The target is catechol 2,3-dioxygenase from Pseudomonadota.

Target sequence: MFAHVQIGASDLRRMCVFYDRVLVHFGLERAAPLDAAGPAGIIWRVPARRWPQFVIGAPFDGGEATVGHGTQVSFLAAERPVVDAAWRAAMLNGGVDQGQPGLRLRYAPDFYAAYCLDPEGHKLCFVHTREVLG

Starting nanobody binder, numbered sequentially along the chain: QVQLVESGGRLVQTGGSLRLSCAASGDTSRIEFMGWFRQAPGKEREFVAAISSDGGIIYYADSVAGRFTISRDNAKNTVALQMNSLKPEDTAIYYCAAEVPLRGDYVEQYWGQGTQVTVSS

Structure prediction before any mutation:
Amino acid sequence: MFAHVQIGASDLRRMCVFYDRVLVHFGLERAAPLDAAGPAGIIWRVPARRWPQFVIGAPFDGGEATVGHGTQVSFLAAERPVVDAAWRAAMLNGGVDQGQPGLRLRYAPDFYAAYCLDPEGHKLCFVHTREVLG
Amino acid sequence: QVQLVESGGRLVQTGGSLRLSCAASGDTSRIEFMGWFRQAPGKEREFVAAISSDGGIIYYADSVAGRFTISRDNAKNTVALQMNSLKPEDTAIYYCAAEVPLRGDYVEQYWGQGTQVTVSS
């Protein structure tokens, strides 16, 4: 069970707009602003729940954020239309298509998924399947 | 390009058996999965069964598990669906499907034209 996942961002404003528009489809909302004493960062989580969190932030050393080659963050959708809506939101807000919504029988008979890059090139998957609910 | 042709749909009585067949032609070497979906009037197309090209992975929907058996004849690029203990709720158009992986996470799905199965009381 993941407590949180964090990725680096260089353009927090653009990335924040993207993730606000996408993550709402998964019931994740942006948390209140972080304390001024810490590095800049933005948290999404289910309202009234502290965990789990999806986090973006500037690298601590002040350098440019990088994309980890071969990494992927996948968000579990409650139903197939959520996959479609999230993928469409990603396309409308600076994402790049990496695999349109549809079945992927390689993984499960009901594995309905879509893939994209976020505006800084991090790979995402939006997936509905009863076999991944666990 | 892949073409799929179903056969075997007909009228049967409750409790009866029926065997569907699907022949694949064209560029079949890249098919990763073949299987069956069905669609009853006014409902969405639903998964029934699938089998991988090497036969090592077989899936069934819960509603048909124990009654239906999918099998594959790779020499003829065909899959069959043996349907036993048929119920009126199995009435639907049955579609053969094939899934071909593409570069990245894209896939192509191919569909047959469908074959009608009707299970009467």

All structures and binding effects here are computed predictions, not measurements.

Step 1. What is the expected affinity change when the binder takes the mutations F33V and D105R?

Prediction: A decrease. In CDR1, F33 rests against target L105 and R106, while D105 in CDR3 forms a salt bridge with target K123. The variant cannot be placed reliably. Arginine probably repels the lysine, but the smaller valine may share the blame. The starting sequence remains the working design.

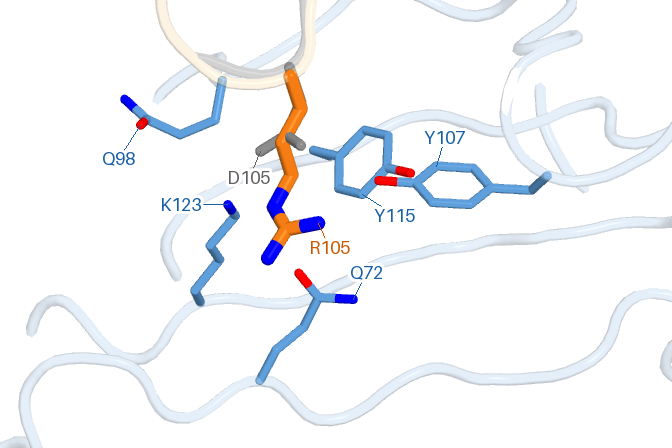
D105R overlaid on the earlier pose near target Y115 and K123, with the old side chain gray, the new one orange and target residues blue. Only one of the repeated predictions is pictured each time, with dashes for its possible hydrogen bonds; the description keeps to bonds found in a majority of the models.

Step 2. Does E99Q weaken predicted binding?

Prediction: No, it strengthens it. In CDR3, E99 hydrogen-bonds to the backbone of target L105. Glutamine keeps that bond and also reaches the backbone of target L103, plausibly because an amide can donate hydrogen bonds as well as accept them. E99Q enters the working design.

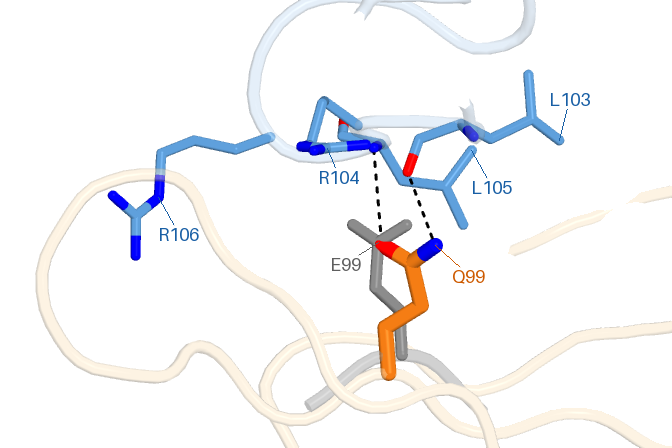
E99Q beside target L103, R104 and L105.

Step 3. Do Y59F and V107F reduce the binder's modelled affinity?

Prediction: Yes, they reduce it. Without its hydroxyl, CDR2 position 59 loses a hydrogen bond to the backbone of target L105, along with contact with target A108. The binder's F107 still meets target R104 and adds target G102. The lost bond is a likely cause, though neither mutation is tested alone. Both are dropped.

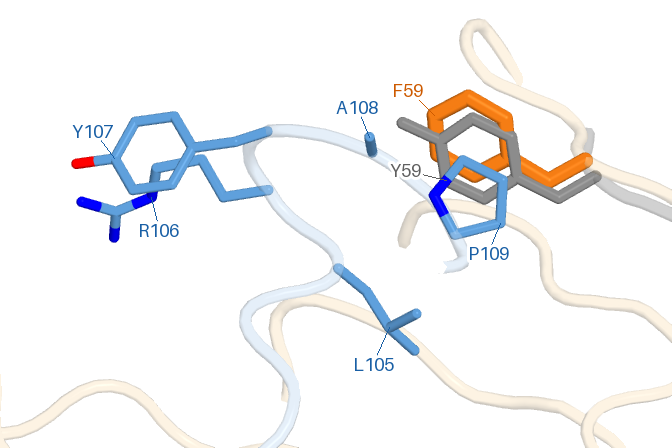
Y59F near target L105, A108 and P109.

Step 4. Is predicted binding lost with P101V and Y106W?

Prediction: No, it's preserved. Proline and valine at CDR3 position 101 both only graze target R106. Tryptophan at 106 gives up tyrosine's hydrogen bond to the backbone of target D97 but still covers target D97, Q98 and G99, suggesting that coverage matters more than this bond. The working design stays as it is.

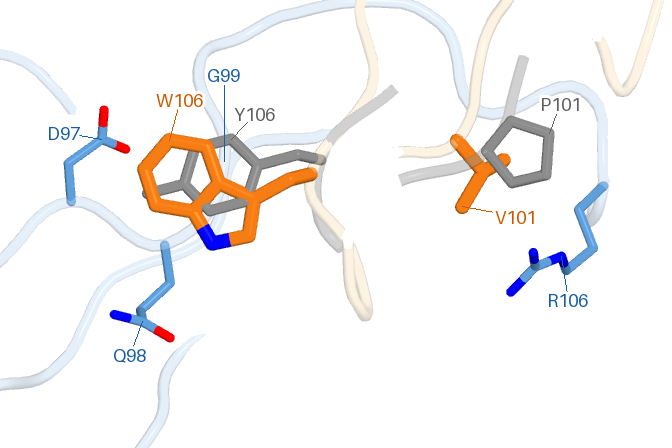
Y106W and P101V with target D97, Q98, G99 and R106.

Step 5. Is the variant with Y59G and P101R expected to outperform the working design at binding?

Prediction: No, it underperforms. Glycine loses the bond to target L105 and scarcely reaches target P109, while arginine brings a positive charge close to target R106. Either could hurt, and a new contact between binder F47 and target L105 does not compensate. Neither mutation is kept.

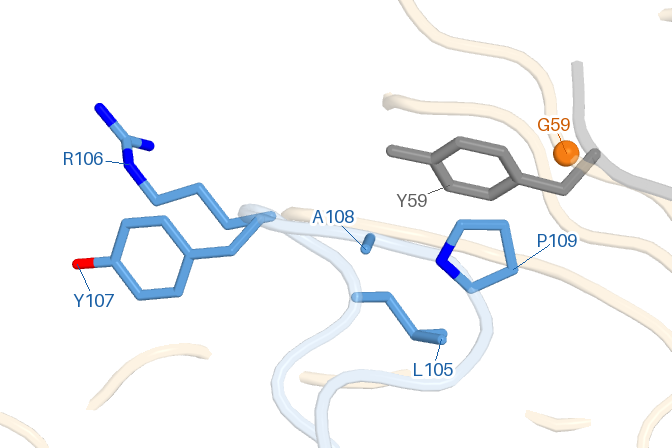
Y59G opposite the target stretch from L105 to P109.

Step 6. What affinity change is expected from E32D with Y106T?

Prediction: A decrease. The shorter aspartate in CDR1 retains the salt bridge to target R106 but no longer lies against it. Threonine loses the bond to target D97 and only brushes target Q98 and G99. Reduced packing at either site could explain the result, and the pair is set aside.

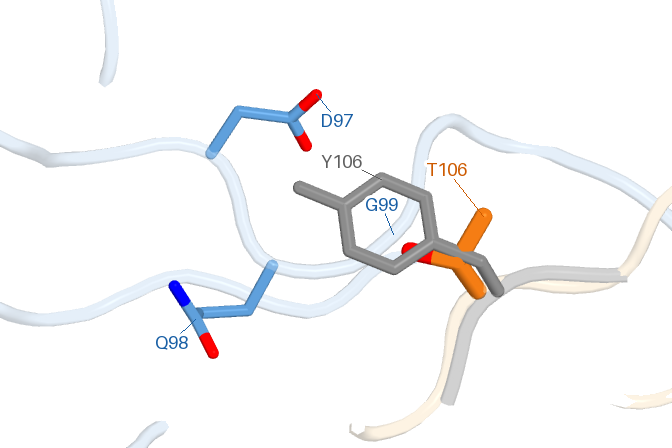
Y106T beside target D97, Q98 and G99.

Step 7. Do G104Y and Y106H weaken computed binding?

Prediction: No, they strengthen it. The binder's G104 has no steady partner, whereas tyrosine leans on target Q98. Histidine keeps a ring over target D97 to G99, and the backbones of binder D105 and H106 now hydrogen-bond to that of target Q98. The pair seems to seat CDR3 better along this target strand, and both are carried forward.

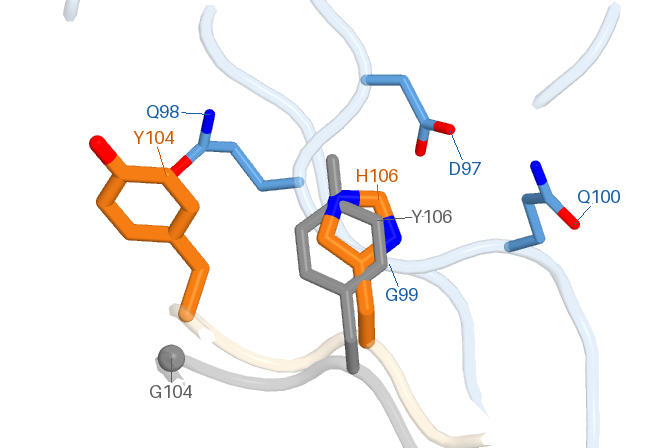
G104Y and Y106H along target D97 to Q100.

Step 8. Do Q99L and P101M reduce predicted affinity for the target?

Prediction: Yes, they reduce it sharply. No dependable bound arrangement emerges. Leucine's side chain cannot reproduce the bonds from binder Q99 to the backbone of target L103 and L105. That is the likelier cause, since binder P101 hardly meets the target, although methionine may contribute. Both are discarded.

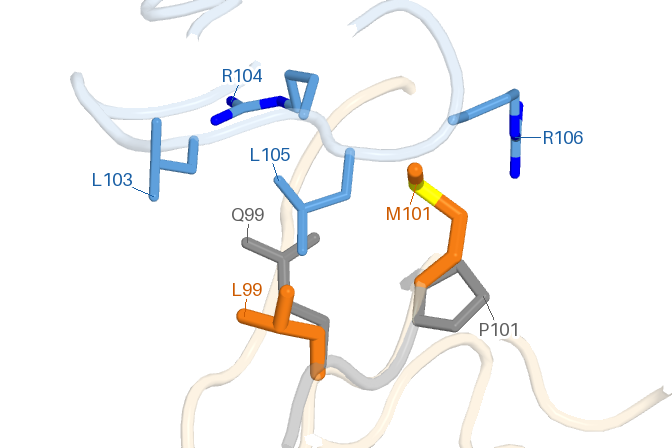
Q99L and P101M near target L103 to R106.

Step 9. Is modelled binding lost with P101L and D105S?

Prediction: Yes, binding declines. Leucine, like proline, only skims target R106. Serine preserves the backbone bonds and the contact with target Y115, but the salt bridge to target K123 becomes an ordinary hydrogen bond. This suggests that the negative charge matters, without excluding a cost from leucine. The working design is unchanged.

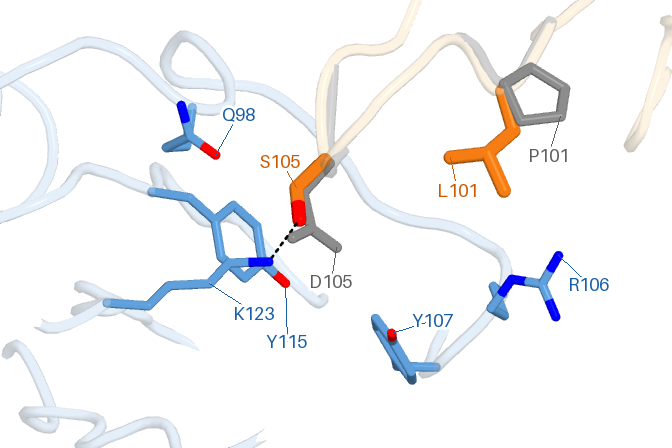
D105S and P101L with target R106, Y115 and K123.

Step 10. Is the variant with Y59W and V107I predicted to bind better than the working design?

Prediction: Yes, it outperforms. Tryptophan, whose ring NH is a donor, maintains the bond to the backbone of target L105 and the contacts with target A108 and P109. Isoleucine meets target R104 as valine does, and framework F47 gains contact with target L105. The larger side chains may fill the interface more snugly, though their shares cannot be separated. Both are adopted.

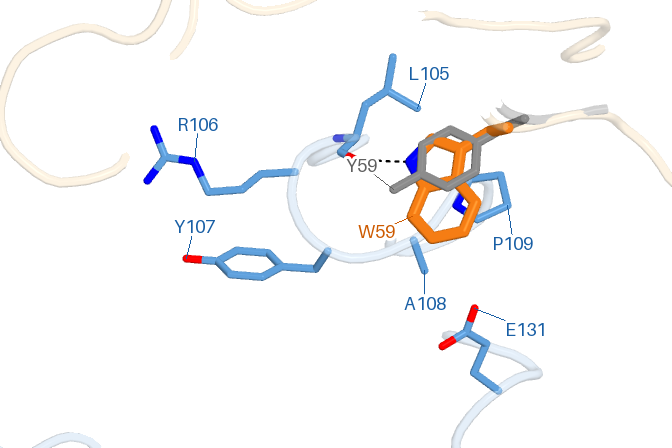
Y59W next to target L105, A108 and P109.

Step 11. What is the expected affinity change for the Q99W variant?

Prediction: A decrease. Tryptophan still touches target L105 but forfeits the bonds to the backbone of target L103 and L105, and binder F47 loses its own contact with that L105. Bulk appears to be a poor substitute for a well-placed amide, so Q99 stays.

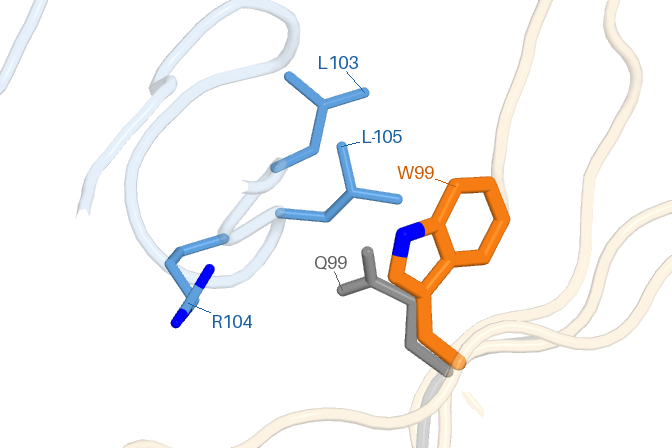
Q99W beside target L103, R104 and L105.

Step 12. Do D105G and H106T weaken predicted binding?

Prediction: Yes, severely. Glycine retains the backbone bond to target R104 but lets go of target Q98, Y115 and K123. Threonine hydrogen-bonds to target Q98 yet lacks histidine's packing along the strand. Removing an acid and a ring side by side probably loosens much of CDR3's grip. Neither mutation is retained.

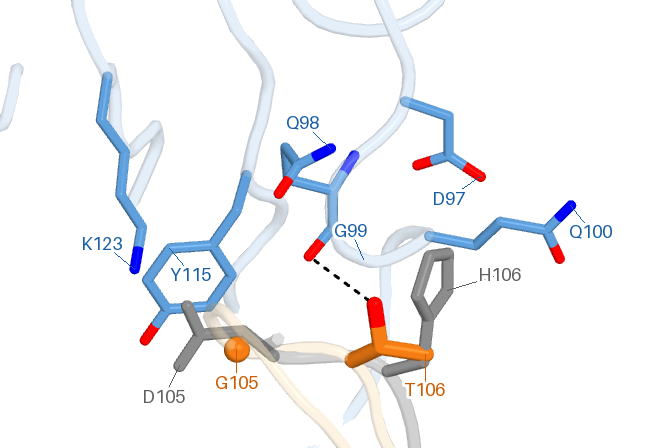
D105G and H106T with target D97 to Q100, Y115 and K123.

Step 13. Does Q99G reduce the binder's computed affinity?

Prediction: Yes, it reduces it greatly. The variant has no trustworthy placement, so its contacts are unknown. Glycine removes both the amide that bonds to the target backbone and the packing against target L105, and may also make CDR3 floppier. The working design keeps Q99.

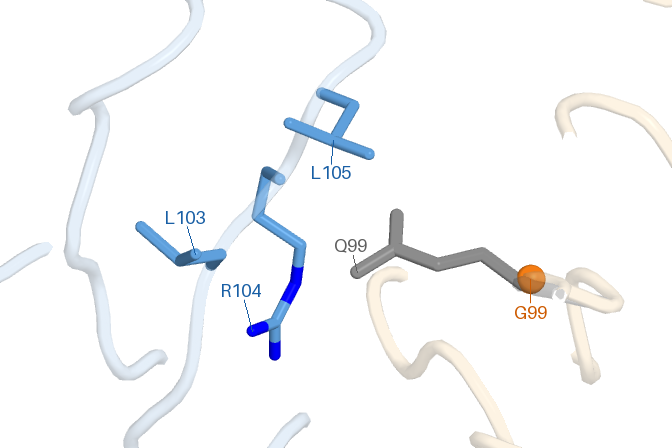
Q99G superimposed on the earlier pose, with target L103, R104 and L105.

Step 14. Is predicted binding lost with D105E?

Prediction: No, it's preserved. Glutamate holds the same backbone bonds, the contact with target Y115 and the salt bridge to target K123. Its longer chain also lies against that lysine, with no clear benefit. Either acid seems to serve, and the working design retains D105.

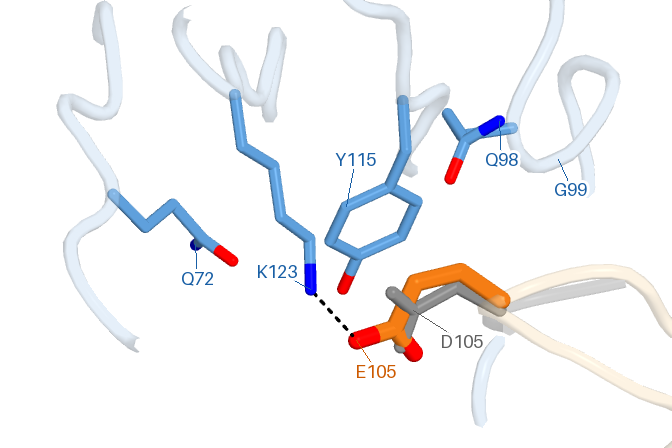
D105E among target Q98, Y115 and K123.

Step 15. Does the variant with F33I and D105E outperform the working design in modelled binding?

Prediction: Yes, it outperforms. Isoleucine stays on target L105 but leaves target R106, which binder I57 now contacts, while framework F37 also reaches target L105. Glutamate behaves as in step 14. Because D105E alone is neutral, the gain likely comes from F33I or the combination, perhaps by letting neighbours settle closer. Both join the working design.

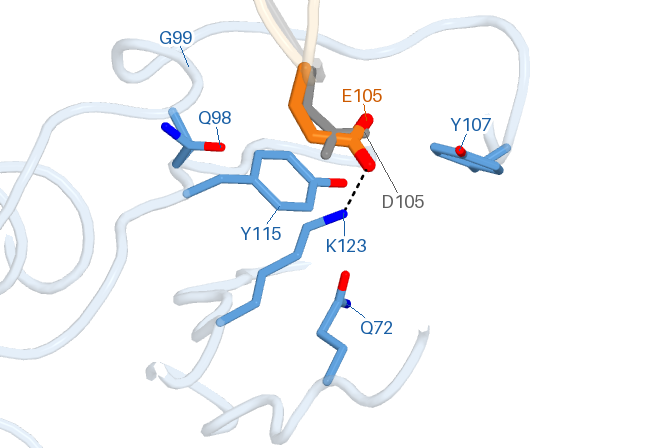
D105E with target Q98, Y107, Y115 and K123.

Step 16. What affinity change is expected from Y104R with I107S?

Prediction: A large decrease. Binder Y104 and I107 lie against target Q98 and R104, respectively. The variant sits differently on the target, with arginine just grazing target F60 and serine finding no lasting partner. One or both of the lost contacts probably help orient the binder. The pair is rejected.

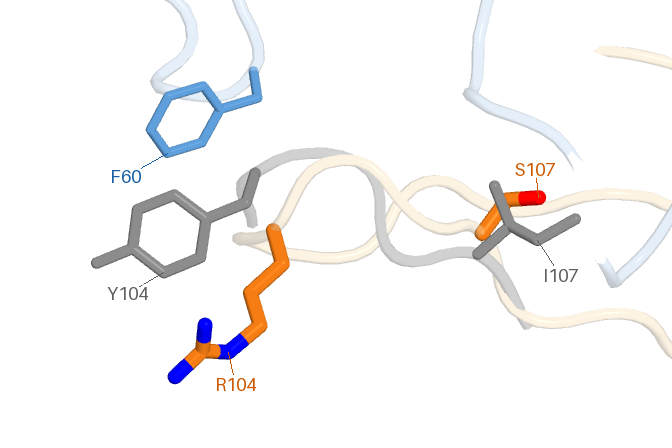
Y104R and I107S with target F60, the old binder overlaid on the new pose.

Step 17. Do I33V and W59I weaken predicted binding?

Prediction: Yes, by a wide margin. Valine still meets target L105, but isoleucine at 59 cannot bond to that residue's backbone and lies against target P109 and D110. The binder shifts, its E44 pairing with target R88 while its E32 loses target R106 and its F37 loses target L103. W59I is the likelier cause, though it is not isolated. Neither is kept.

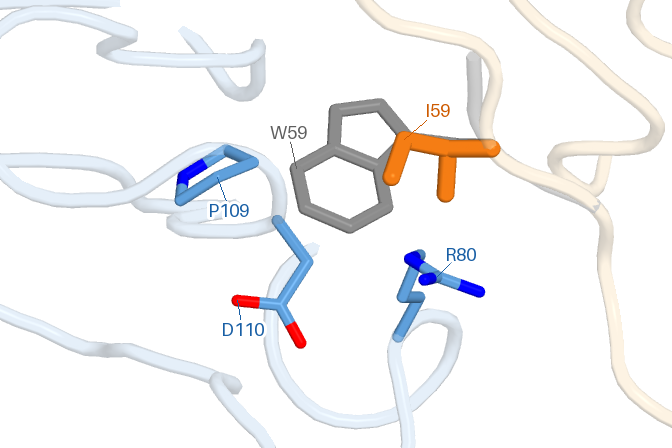
W59I near target R80, P109 and D110, the old binder overlaid on the new pose.

The best design overall comes from step 15 and carries F33I, Y59W, E99Q, G104Y, D105E, Y106H and V107I. It is predicted to bind far better than the starting nanobody, with a confidently modelled interface.

Final sequence: QVQLVESGGRLVQTGGSLRLSCAASGDTSRIEIMGWFRQAPGKEREFVAAISSDGGIIWYADSVAGRFTISRDNAKNTVALQMNSLKPEDTAIYYCAAQVPLRYEHIEQYWGQGTQVTVSS

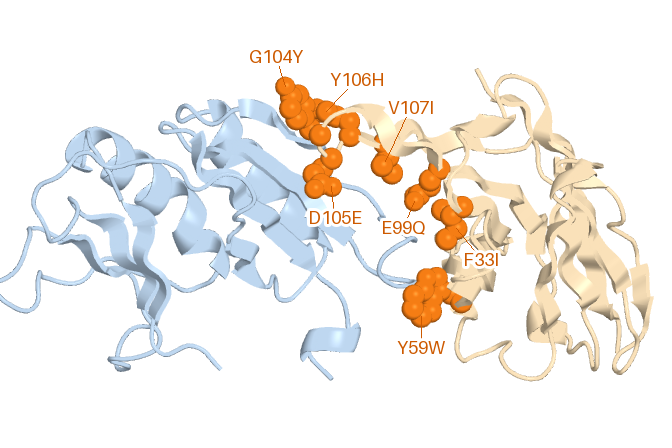
The whole final complex, with the target pale blue, the binder pale orange and side chains that differ from the start as orange spheres.

Along the target loop from L103 to P109, the predictions favor hydrogen bonds to the backbone surrounded by hydrophobic packing. On the binder, that means glutamine at 99, an aromatic donor such as tryptophan at 59, and isoleucine at 33 and 107, supported by F37 and F47, with E32 pairing with target R106. Along the target strands, they favor rings at binder positions 104 and 106 around target Q98, and an acid at binder position 105 facing target K123.

They disfavor trading the amide at binder position 99 for bulk or for glycine. Judging from paired mutations, they also disfavor removing the donor at 59, neutralizing or reversing the charge at 105, putting small polar residues at 106 or 107, and bringing positive charge near target R106.